The target was a protein from Ignavibacteria containing a dinitrogenase iron-molybdenum cofactor biosynthesis domain.

Target sequence: MRRIAITVFHERVAPRLDSADNLILVTVDNGKIKSRELVLLREKDPLRKVDVIFKIKPDLLICGWLTKMCEYKLRHSNIKLIPWVQGNVENILSLCLENTVIEGSYYADKTLSELYSVK

The binder was a 70-residue minibinder that began as: MSEAIRRFRLRFLENELKFFSDAIKVAGKKLIENIEINKDEEKIKYYADLLAKAIKFYSLTLEAYKEIKQ

A model of the two together, with the target as the first chain:
């Protein structure tokens, strides 16, 4: 059983972790989604917002861009961080189930680029 | 920061700027439509909030873009 957290803005990955107001927590077992939970990130202070994420205890956090301080704090934790992800949350989640989400690399493949497209 | 990383991050931010620019246009148009035609208070509040948040994210994204572009 794996817990995947994604900071969100409506149906998209929130552009900036530090300013995200919502997080979706997805529980996955044997490649199947068992639950989705919308979590309000009421804390406005970026570092305290990261503390809320620590209390949630996800195995994986997917987010957009973030400040160096938030990144530092997350990378010194047990949470796996995949930052600099953009696009539709459900499409990103499907890629997570297939283990194809790219960790903040410059070269998103064509599939990820299509998922990041704005209509 | 490597040049490859820099180019990827600039492209990321450009894509977000395009998205939020479009979101501002749509939310603004829908807000005006609901004020002038539908007179729907709930939709006025919804699109006003959406517009405000889209402007906020556009501004934050532009700041990051300018910092990396230098």
């Amino acid at each position: 059983m794996r817990r995947i957290a994604i900071t969100v803005f409506h149906e998209r990955v929130a552009p900036r972790l530090d300013s995200a107001d919502n997080l979706i927590l997805v529980t996955v077992d044997n490649g199947k989604i068992k639950s989705r939970e919308l979590v309000l990130l009421r804390e406005k202070d970026p570092l305290r917002k990261v503390d809320v994420i620590f209390k949630i205890k996800p195995d994986l956090l997917i987010c957009g861009w973030l400040t160096k301080m938030c990144e530092y704090k997350l990378r010194h934790s047990n949470i796996k961080l995949i930052p600099w992800v953009q696009g539709n949350v459900e499409n990103i989640l499907s890629l997570c189930l297939e283990n194809t989400v790219i960790e903040g690399s410059y070269y998103a493949d064509k599939t990820l680029s299509e998922l990041y497209s704005v209509k | 920061m490597s040049e490859a990383i820099r180019r990827f991050r600039l492209r990321f931010l450009e894509n977000e700027l395009k998205f939020f620019s479009d979101a501002i246009k749509v939310a603004g148009k829908k807000l005006i439509e609901n004020i002038e035609i539908n007179k729907d208070e709930e939709k006025i509040k919804y699109y006003a909030d959406l517009l405000a948040k889209a402007i906020k994210f556009y501004s934050l994204t532009l700041e990051a873009y300018k910092e990396i572009k230098q």

The site lay mostly on the target's loops. One side included Phe9, His10, Arg12, Pro15, Arg16 and Ser19, and the other Trp65, Trp84, Val85 and Gln86. Two binder helices rested against this surface. Each round altered the best design so far, called the baseline, and was compared with it. All structures and binding changes described here were computed, not measured.

Round 1 made the substitution Ala64→Lys in the binder's second helix, where alanine rested against the target's Trp65. Judged against the baseline, it conferred improved predicted binding and was kept. Lysine still touched Trp65, and its long hydrocarbon stem may have covered the ring better. Elsewhere, binder Tyr46 reached target Val118 and binder Tyr47 hydrogen-bonded to the backbone of target Tyr116, so the gain need not have been local.

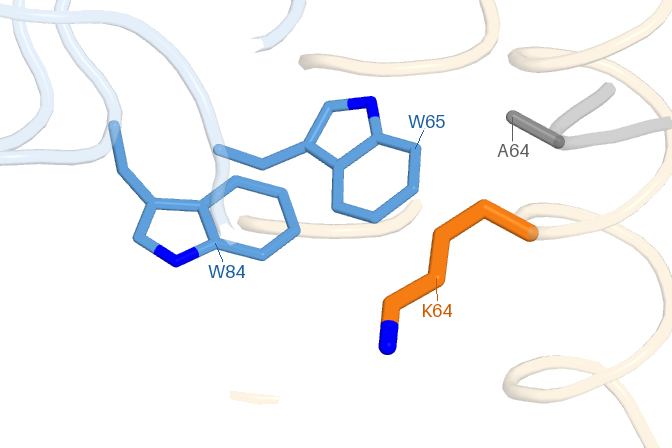
Ala64→Lys is shown with the old side chain in gray, the new one in orange, and target Trp65 and Trp84 in blue. In every panel, a dashed line is a polar contact in that particular model; a bond that most other predictions lack is treated as absent in the text.

Round 2 tried Lys56→Asn in the second helix, where lysine only grazed the target's Ser19. Set against the baseline, the variant was indistinguishable in computed binding and was not kept. Asparagine made no lasting contact, suggesting that the lysine had contributed little.

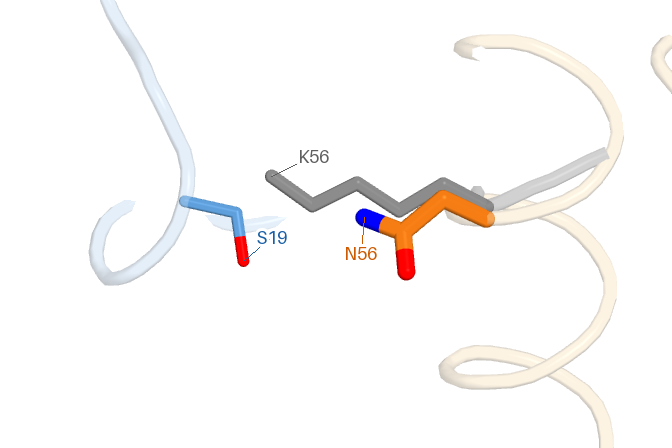
Lys56→Asn is shown beside target Ser19.

Round 3 tested Tyr47→Leu, replacing the second-helix tyrosine that bonded to the backbone of target Tyr116 and leaned on Val118. Given leucine, the binder was predicted to bind no differently, so tyrosine stayed. Both contacts disappeared, which implied that they carried little weight.

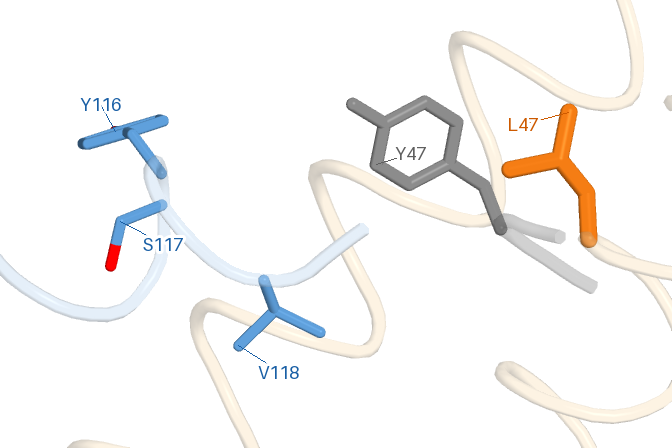
Tyr47→Leu is shown with target Tyr116, Ser117 and Val118.

Round 4 moved to the first helix with Val26→Leu, at a position touching the target's Leu112. The model expected unaltered binding, and the baseline stood. Leucine reached target Tyr116 as well as Leu112, but extra hydrophobic contact in this region apparently offered little.

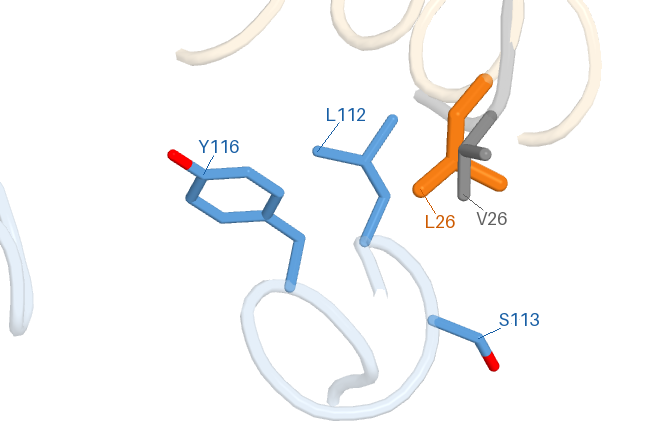
Val26→Leu is shown with target Leu112, Ser113 and Tyr116.

Round 5 introduced Arg9→His in the first helix, where arginine lay against the target's Trp84. Per the model, this lowered affinity greatly, and it was discarded. The binder adopted a different pose, with histidine against target Phe9 and His10 and hydrogen-bonded to the latter. Arginine's long, flat-ended side chain suits an aromatic face, and the shorter histidine may have been unable to hold that anchor.

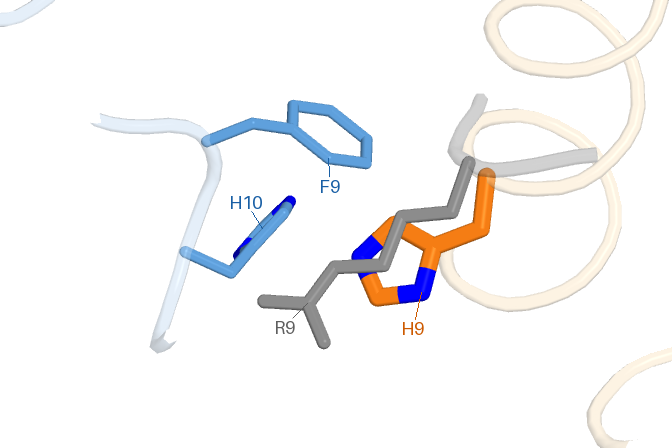
Arg9→His is shown with target Phe9 and His10, the old binder overlaid on the new pose.

Round 6 made Phe57→Trp in the second helix, where phenylalanine touched the target's Phe9, Pro15 and Ser19. Relative to the baseline, it gave improved predicted binding and was carried forward. Tryptophan kept those partners and added target Ala14, Arg16 and Ala20, so its larger ring system probably filled this stretch more completely. Binder Tyr47 lost its hydrogen bond, in keeping with the minor role suggested earlier.

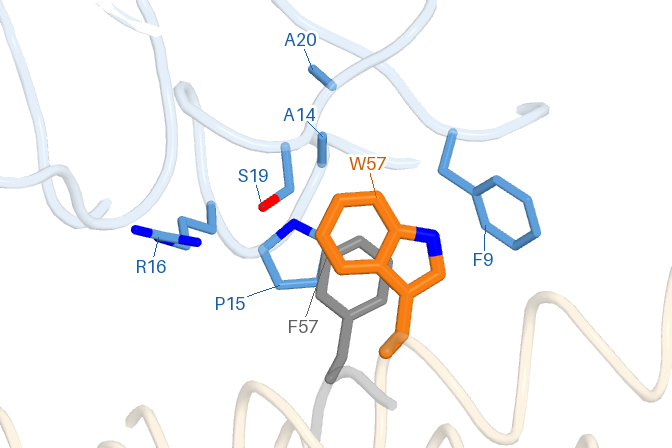
Phe57→Trp is shown among target Phe9, Ala14, Pro15, Arg16, Ser19 and Ala20.

Round 7 tried Ile5→Glu, early in the first helix, where isoleucine had no persistent partner on the target. The variant's computed binding could not be told from the baseline's, and it was set aside. Glutamate also stayed clear of the target, and a new contact between binder Thr61 and target Trp65 brought no evident benefit.

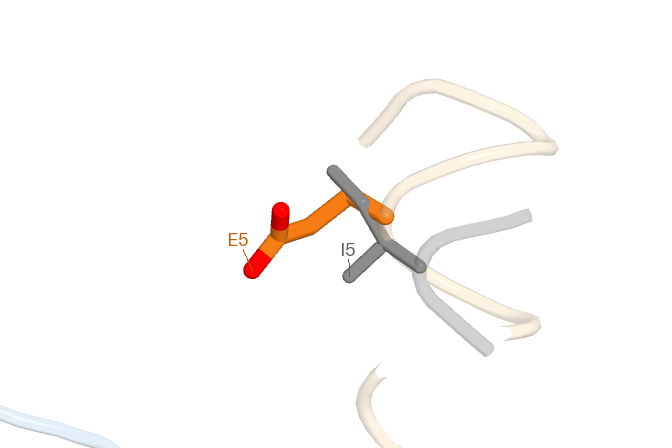
Ile5→Glu is shown with no target residue near enough to draw.

Round 8 reversed a charge with Lys29→Glu, at another first-helix position lacking regular contact with the target. The resulting binder was predicted to bind much as before, so lysine remained. Glutamate found no partner either, which probably explained why the charge mattered so little.

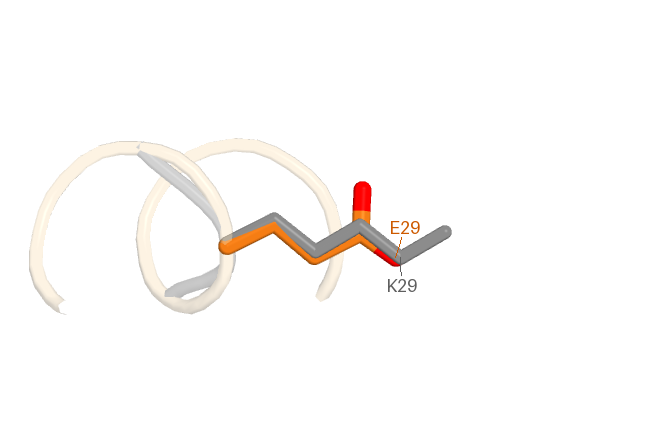
Lys29→Glu is shown with the old binder overlaid on the new pose and no target residue close enough to draw.

Round 9 returned to the lysine that brushed target Ser19, this time with Lys56→Trp. The model expected binding to be unaltered, and the substitution was dropped. Tryptophan did settle against Ser19, but with both a small polar residue and a large aromatic one tolerated, position 56 seemed to have little influence.

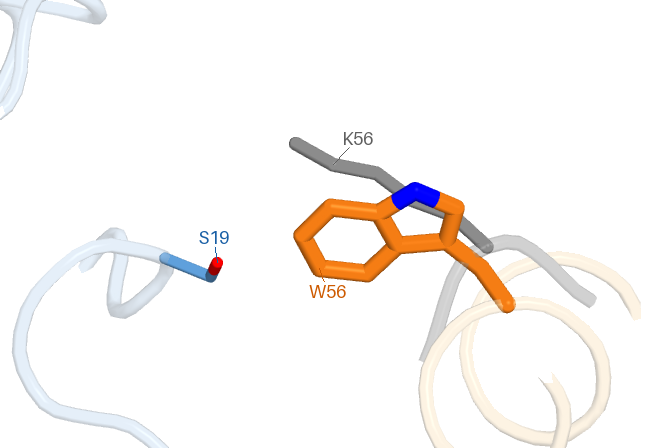
Lys56→Trp is shown beside target Ser19.

Round 10 tested Tyr47→Phe, removing the hydroxyl from a tyrosine that by now had no stable hold on the target. Per the model, this probably did not alter affinity, and it was not adopted. Phenylalanine lay against target Tyr116 and Val118, while binder Tyr46 and Leu50 engaged target Leu115. Once again, contacts near the target's C-terminus appeared to count for little.

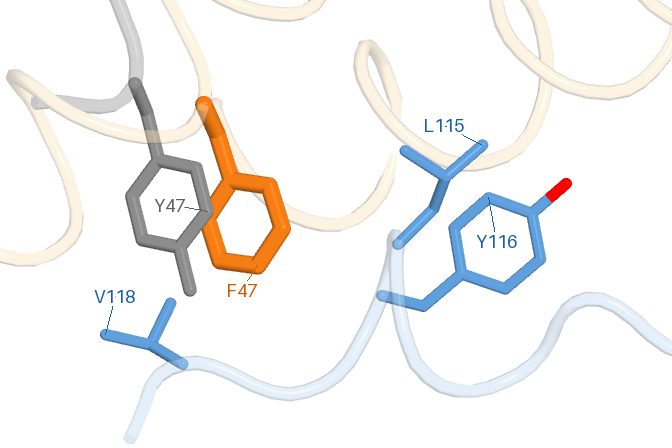
Tyr47→Phe is shown with target Leu115, Tyr116 and Val118.

Round 11 combined Phe12→Tyr, Glu16→Tyr and Asp22→Gly in the first helix. Phenylalanine had nestled among target Trp65, Trp84, Val85 and Gln86, with a backbone hydrogen bond to Gln86. Glutamate had formed a salt bridge with target Arg12, touched Pro15 and hydrogen-bonded to Gln86, while aspartate had no regular partner. Judged against the baseline, the trio conferred sharply diminished predicted binding and was rejected.

Binder Tyr12 gained hydrogen bonds to the target's backbone, but binder Tyr16 lost both of glutamate's polar links, and Gly22 made no contact. Binder Phe19 and Phe20 also let go of target Arg12 and Phe9, respectively. The lost links or glycine's tendency to destabilize helices could have been responsible, but this round could not separate the three substitutions.

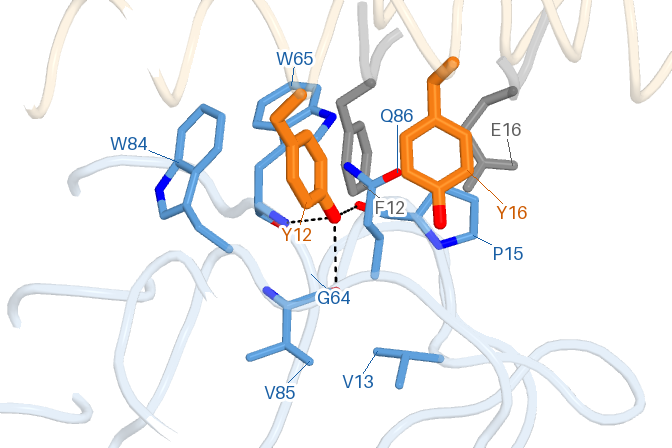
Phe12→Tyr and Glu16→Tyr are shown with target Val13, Pro15, Gly64, Trp65, Trp84, Val85 and Gln86.

Round 12 combined Ile5→Glu and Ala23→Asp in the first helix with Thr61→Ile in the second. The old isoleucine had no lasting target contact, alanine just brushed target Tyr116, and threonine skimmed target Pro15. Given all three, the binder was predicted to bind better, and it became the baseline.

Binder Asp23 formed a salt bridge with target Arg12 as binder Glu16 gave up its own. Binder Ile61 fitted against target Pro15 and Trp65, whose rings suit a hydrophobic neighbor. Elsewhere, binder Phe8 met target Trp84 and binder Leu60 met target Arg16. Since Glu5 remained off the interface and had been neutral alone, the gain probably came from Asp23, Ile61 or both, though neither was tested singly.

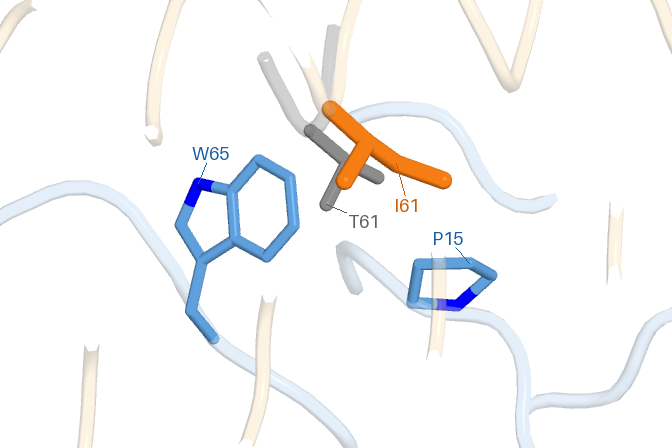
Thr61→Ile is shown with target Pro15 and Trp65.

Round 13 tried Phe12→Tyr alone, at the ring seated among target Trp65, Trp84, Val85 and Gln86. The model expected unchanged binding, so phenylalanine stayed. Tyrosine lost the Trp65 contact but hydrogen-bonded to the backbone of Val85, perhaps an even trade. This pointed to the other two substitutions as the likelier trouble in round 11, although the baseline had since changed.

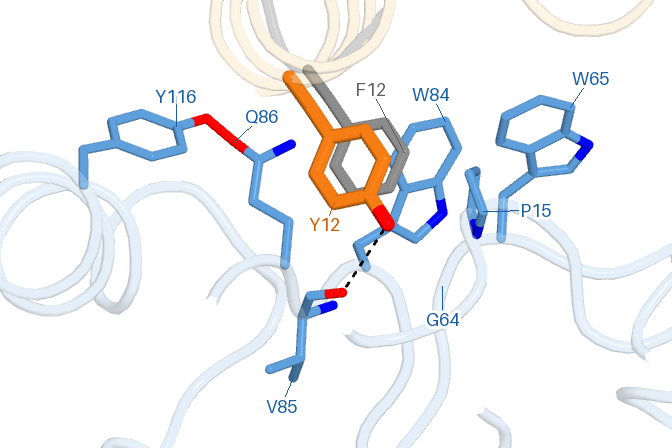
Phe12→Tyr is shown with target Pro15, Gly64, Trp65, Trp84, Val85, Gln86 and Tyr116.

Round 14 made Leu60→Gln in the second helix, where leucine leaned on target Arg16 and Trp65. According to the model, affinity probably stayed the same, and leucine was retained. Glutamine exchanged those contacts for a hydrogen bond to target Ser19, which may have offset the lost packing.

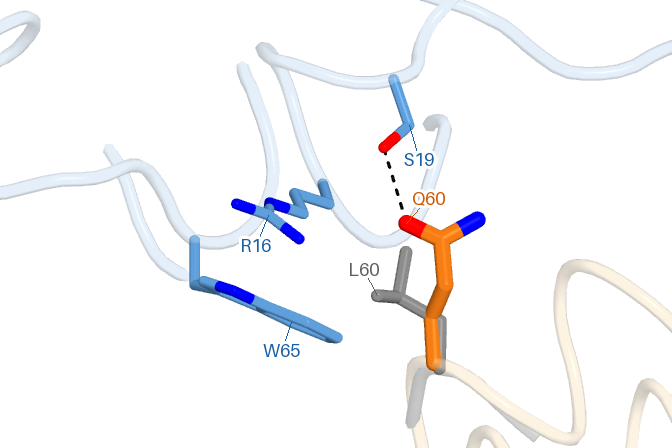
Leu60→Gln is shown with target Arg16, Ser19 and Trp65.

Round 15 tested Phe12→Met, again replacing the ring that touched target Trp65, Trp84, Val85 and Gln86. Compared with the baseline, it gave much weaker predicted binding and was discarded. Methionine lost Trp65, kept the other partners and reached target Tyr116. Binder Phe8, Asn15 and Asp23 also lost their links to target Trp84, Gln86 and Arg12, respectively, although other contacts formed. Tyrosine had given up Trp65 without penalty, so the likelier explanation was that a rigid aromatic ring organized the surrounding interface in a way flexible methionine could not.

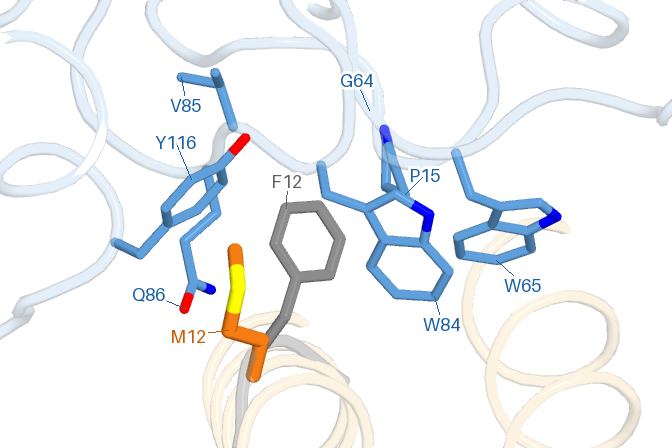
Phe12→Met is shown with target Pro15, Gly64, Trp65, Trp84, Val85, Gln86 and Tyr116.

Round 16 introduced Glu16→Arg, where the first-helix glutamate still touched target Pro15 and hydrogen-bonded to Gln86. Set against the baseline, the variant was far inferior in computed binding and was rejected. The binder shifted to another pose, with the new arginine bonding to the backbones of target Leu81, Ile102 and Glu103 and touching Ile82. A long, positive side chain probably fitted poorly near the target's Arg12. Glutamate's importance would also be consistent with round 11.

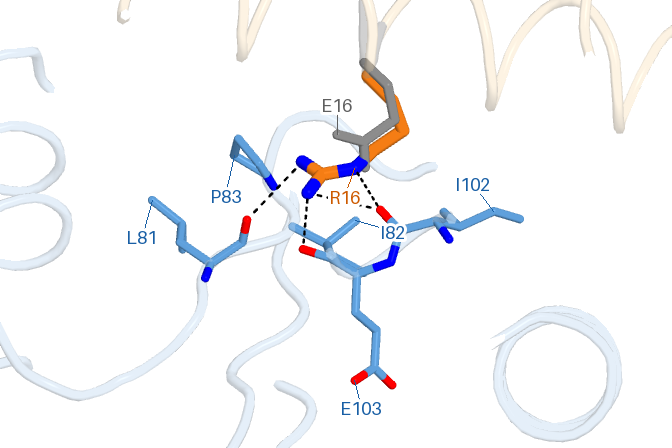
Glu16→Arg is shown with target Leu81, Ile82, Pro83, Ile102 and Glu103, the old binder overlaid on the new pose.

The best design was therefore the one from round 12, carrying Ile5→Glu, Ala23→Asp, Phe57→Trp, Thr61→Ile and Ala64→Lys. It was predicted to bind far better than the starting design, and its interface was modelled with confidence.

Final sequence: MSEAERRFRLRFLENELKFFSDDIKVAGKKLIENIEINKDEEKIKYYADLLAKAIKWYSLILEKYKEIKQ

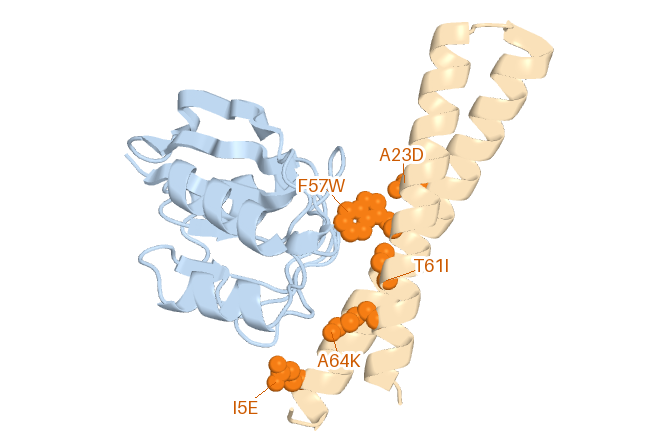
The final complex is shown with the target in pale blue, the binder in pale orange, and side chains that differ from the start as orange spheres.

Taken together, the predictions favored a binder with two aromatic anchors. One was phenylalanine or tyrosine at position 12, against target Trp84, Val85 and Gln86. The other was tryptophan at position 57, covering target Phe9 and the stretch around Pro15. Around these, they favored arginine at binder position 9 on target Trp84, glutamate at 16 beside target Gln86, and lysine at 64 along target Trp65. Aspartate at 23 facing target Arg12 and isoleucine at 61 against target Pro15 and Trp65 were favored as part of a combination.

The substitutions tried at binder positions 5, 26, 29, 47, 56 and 60 made little difference on their own to computed binding, even when they added contacts. The predictions argued against histidine at position 9, methionine in place of the ring at 12, a positive charge at 16, and the combination that put tyrosines at 12 and 16 with glycine at 22.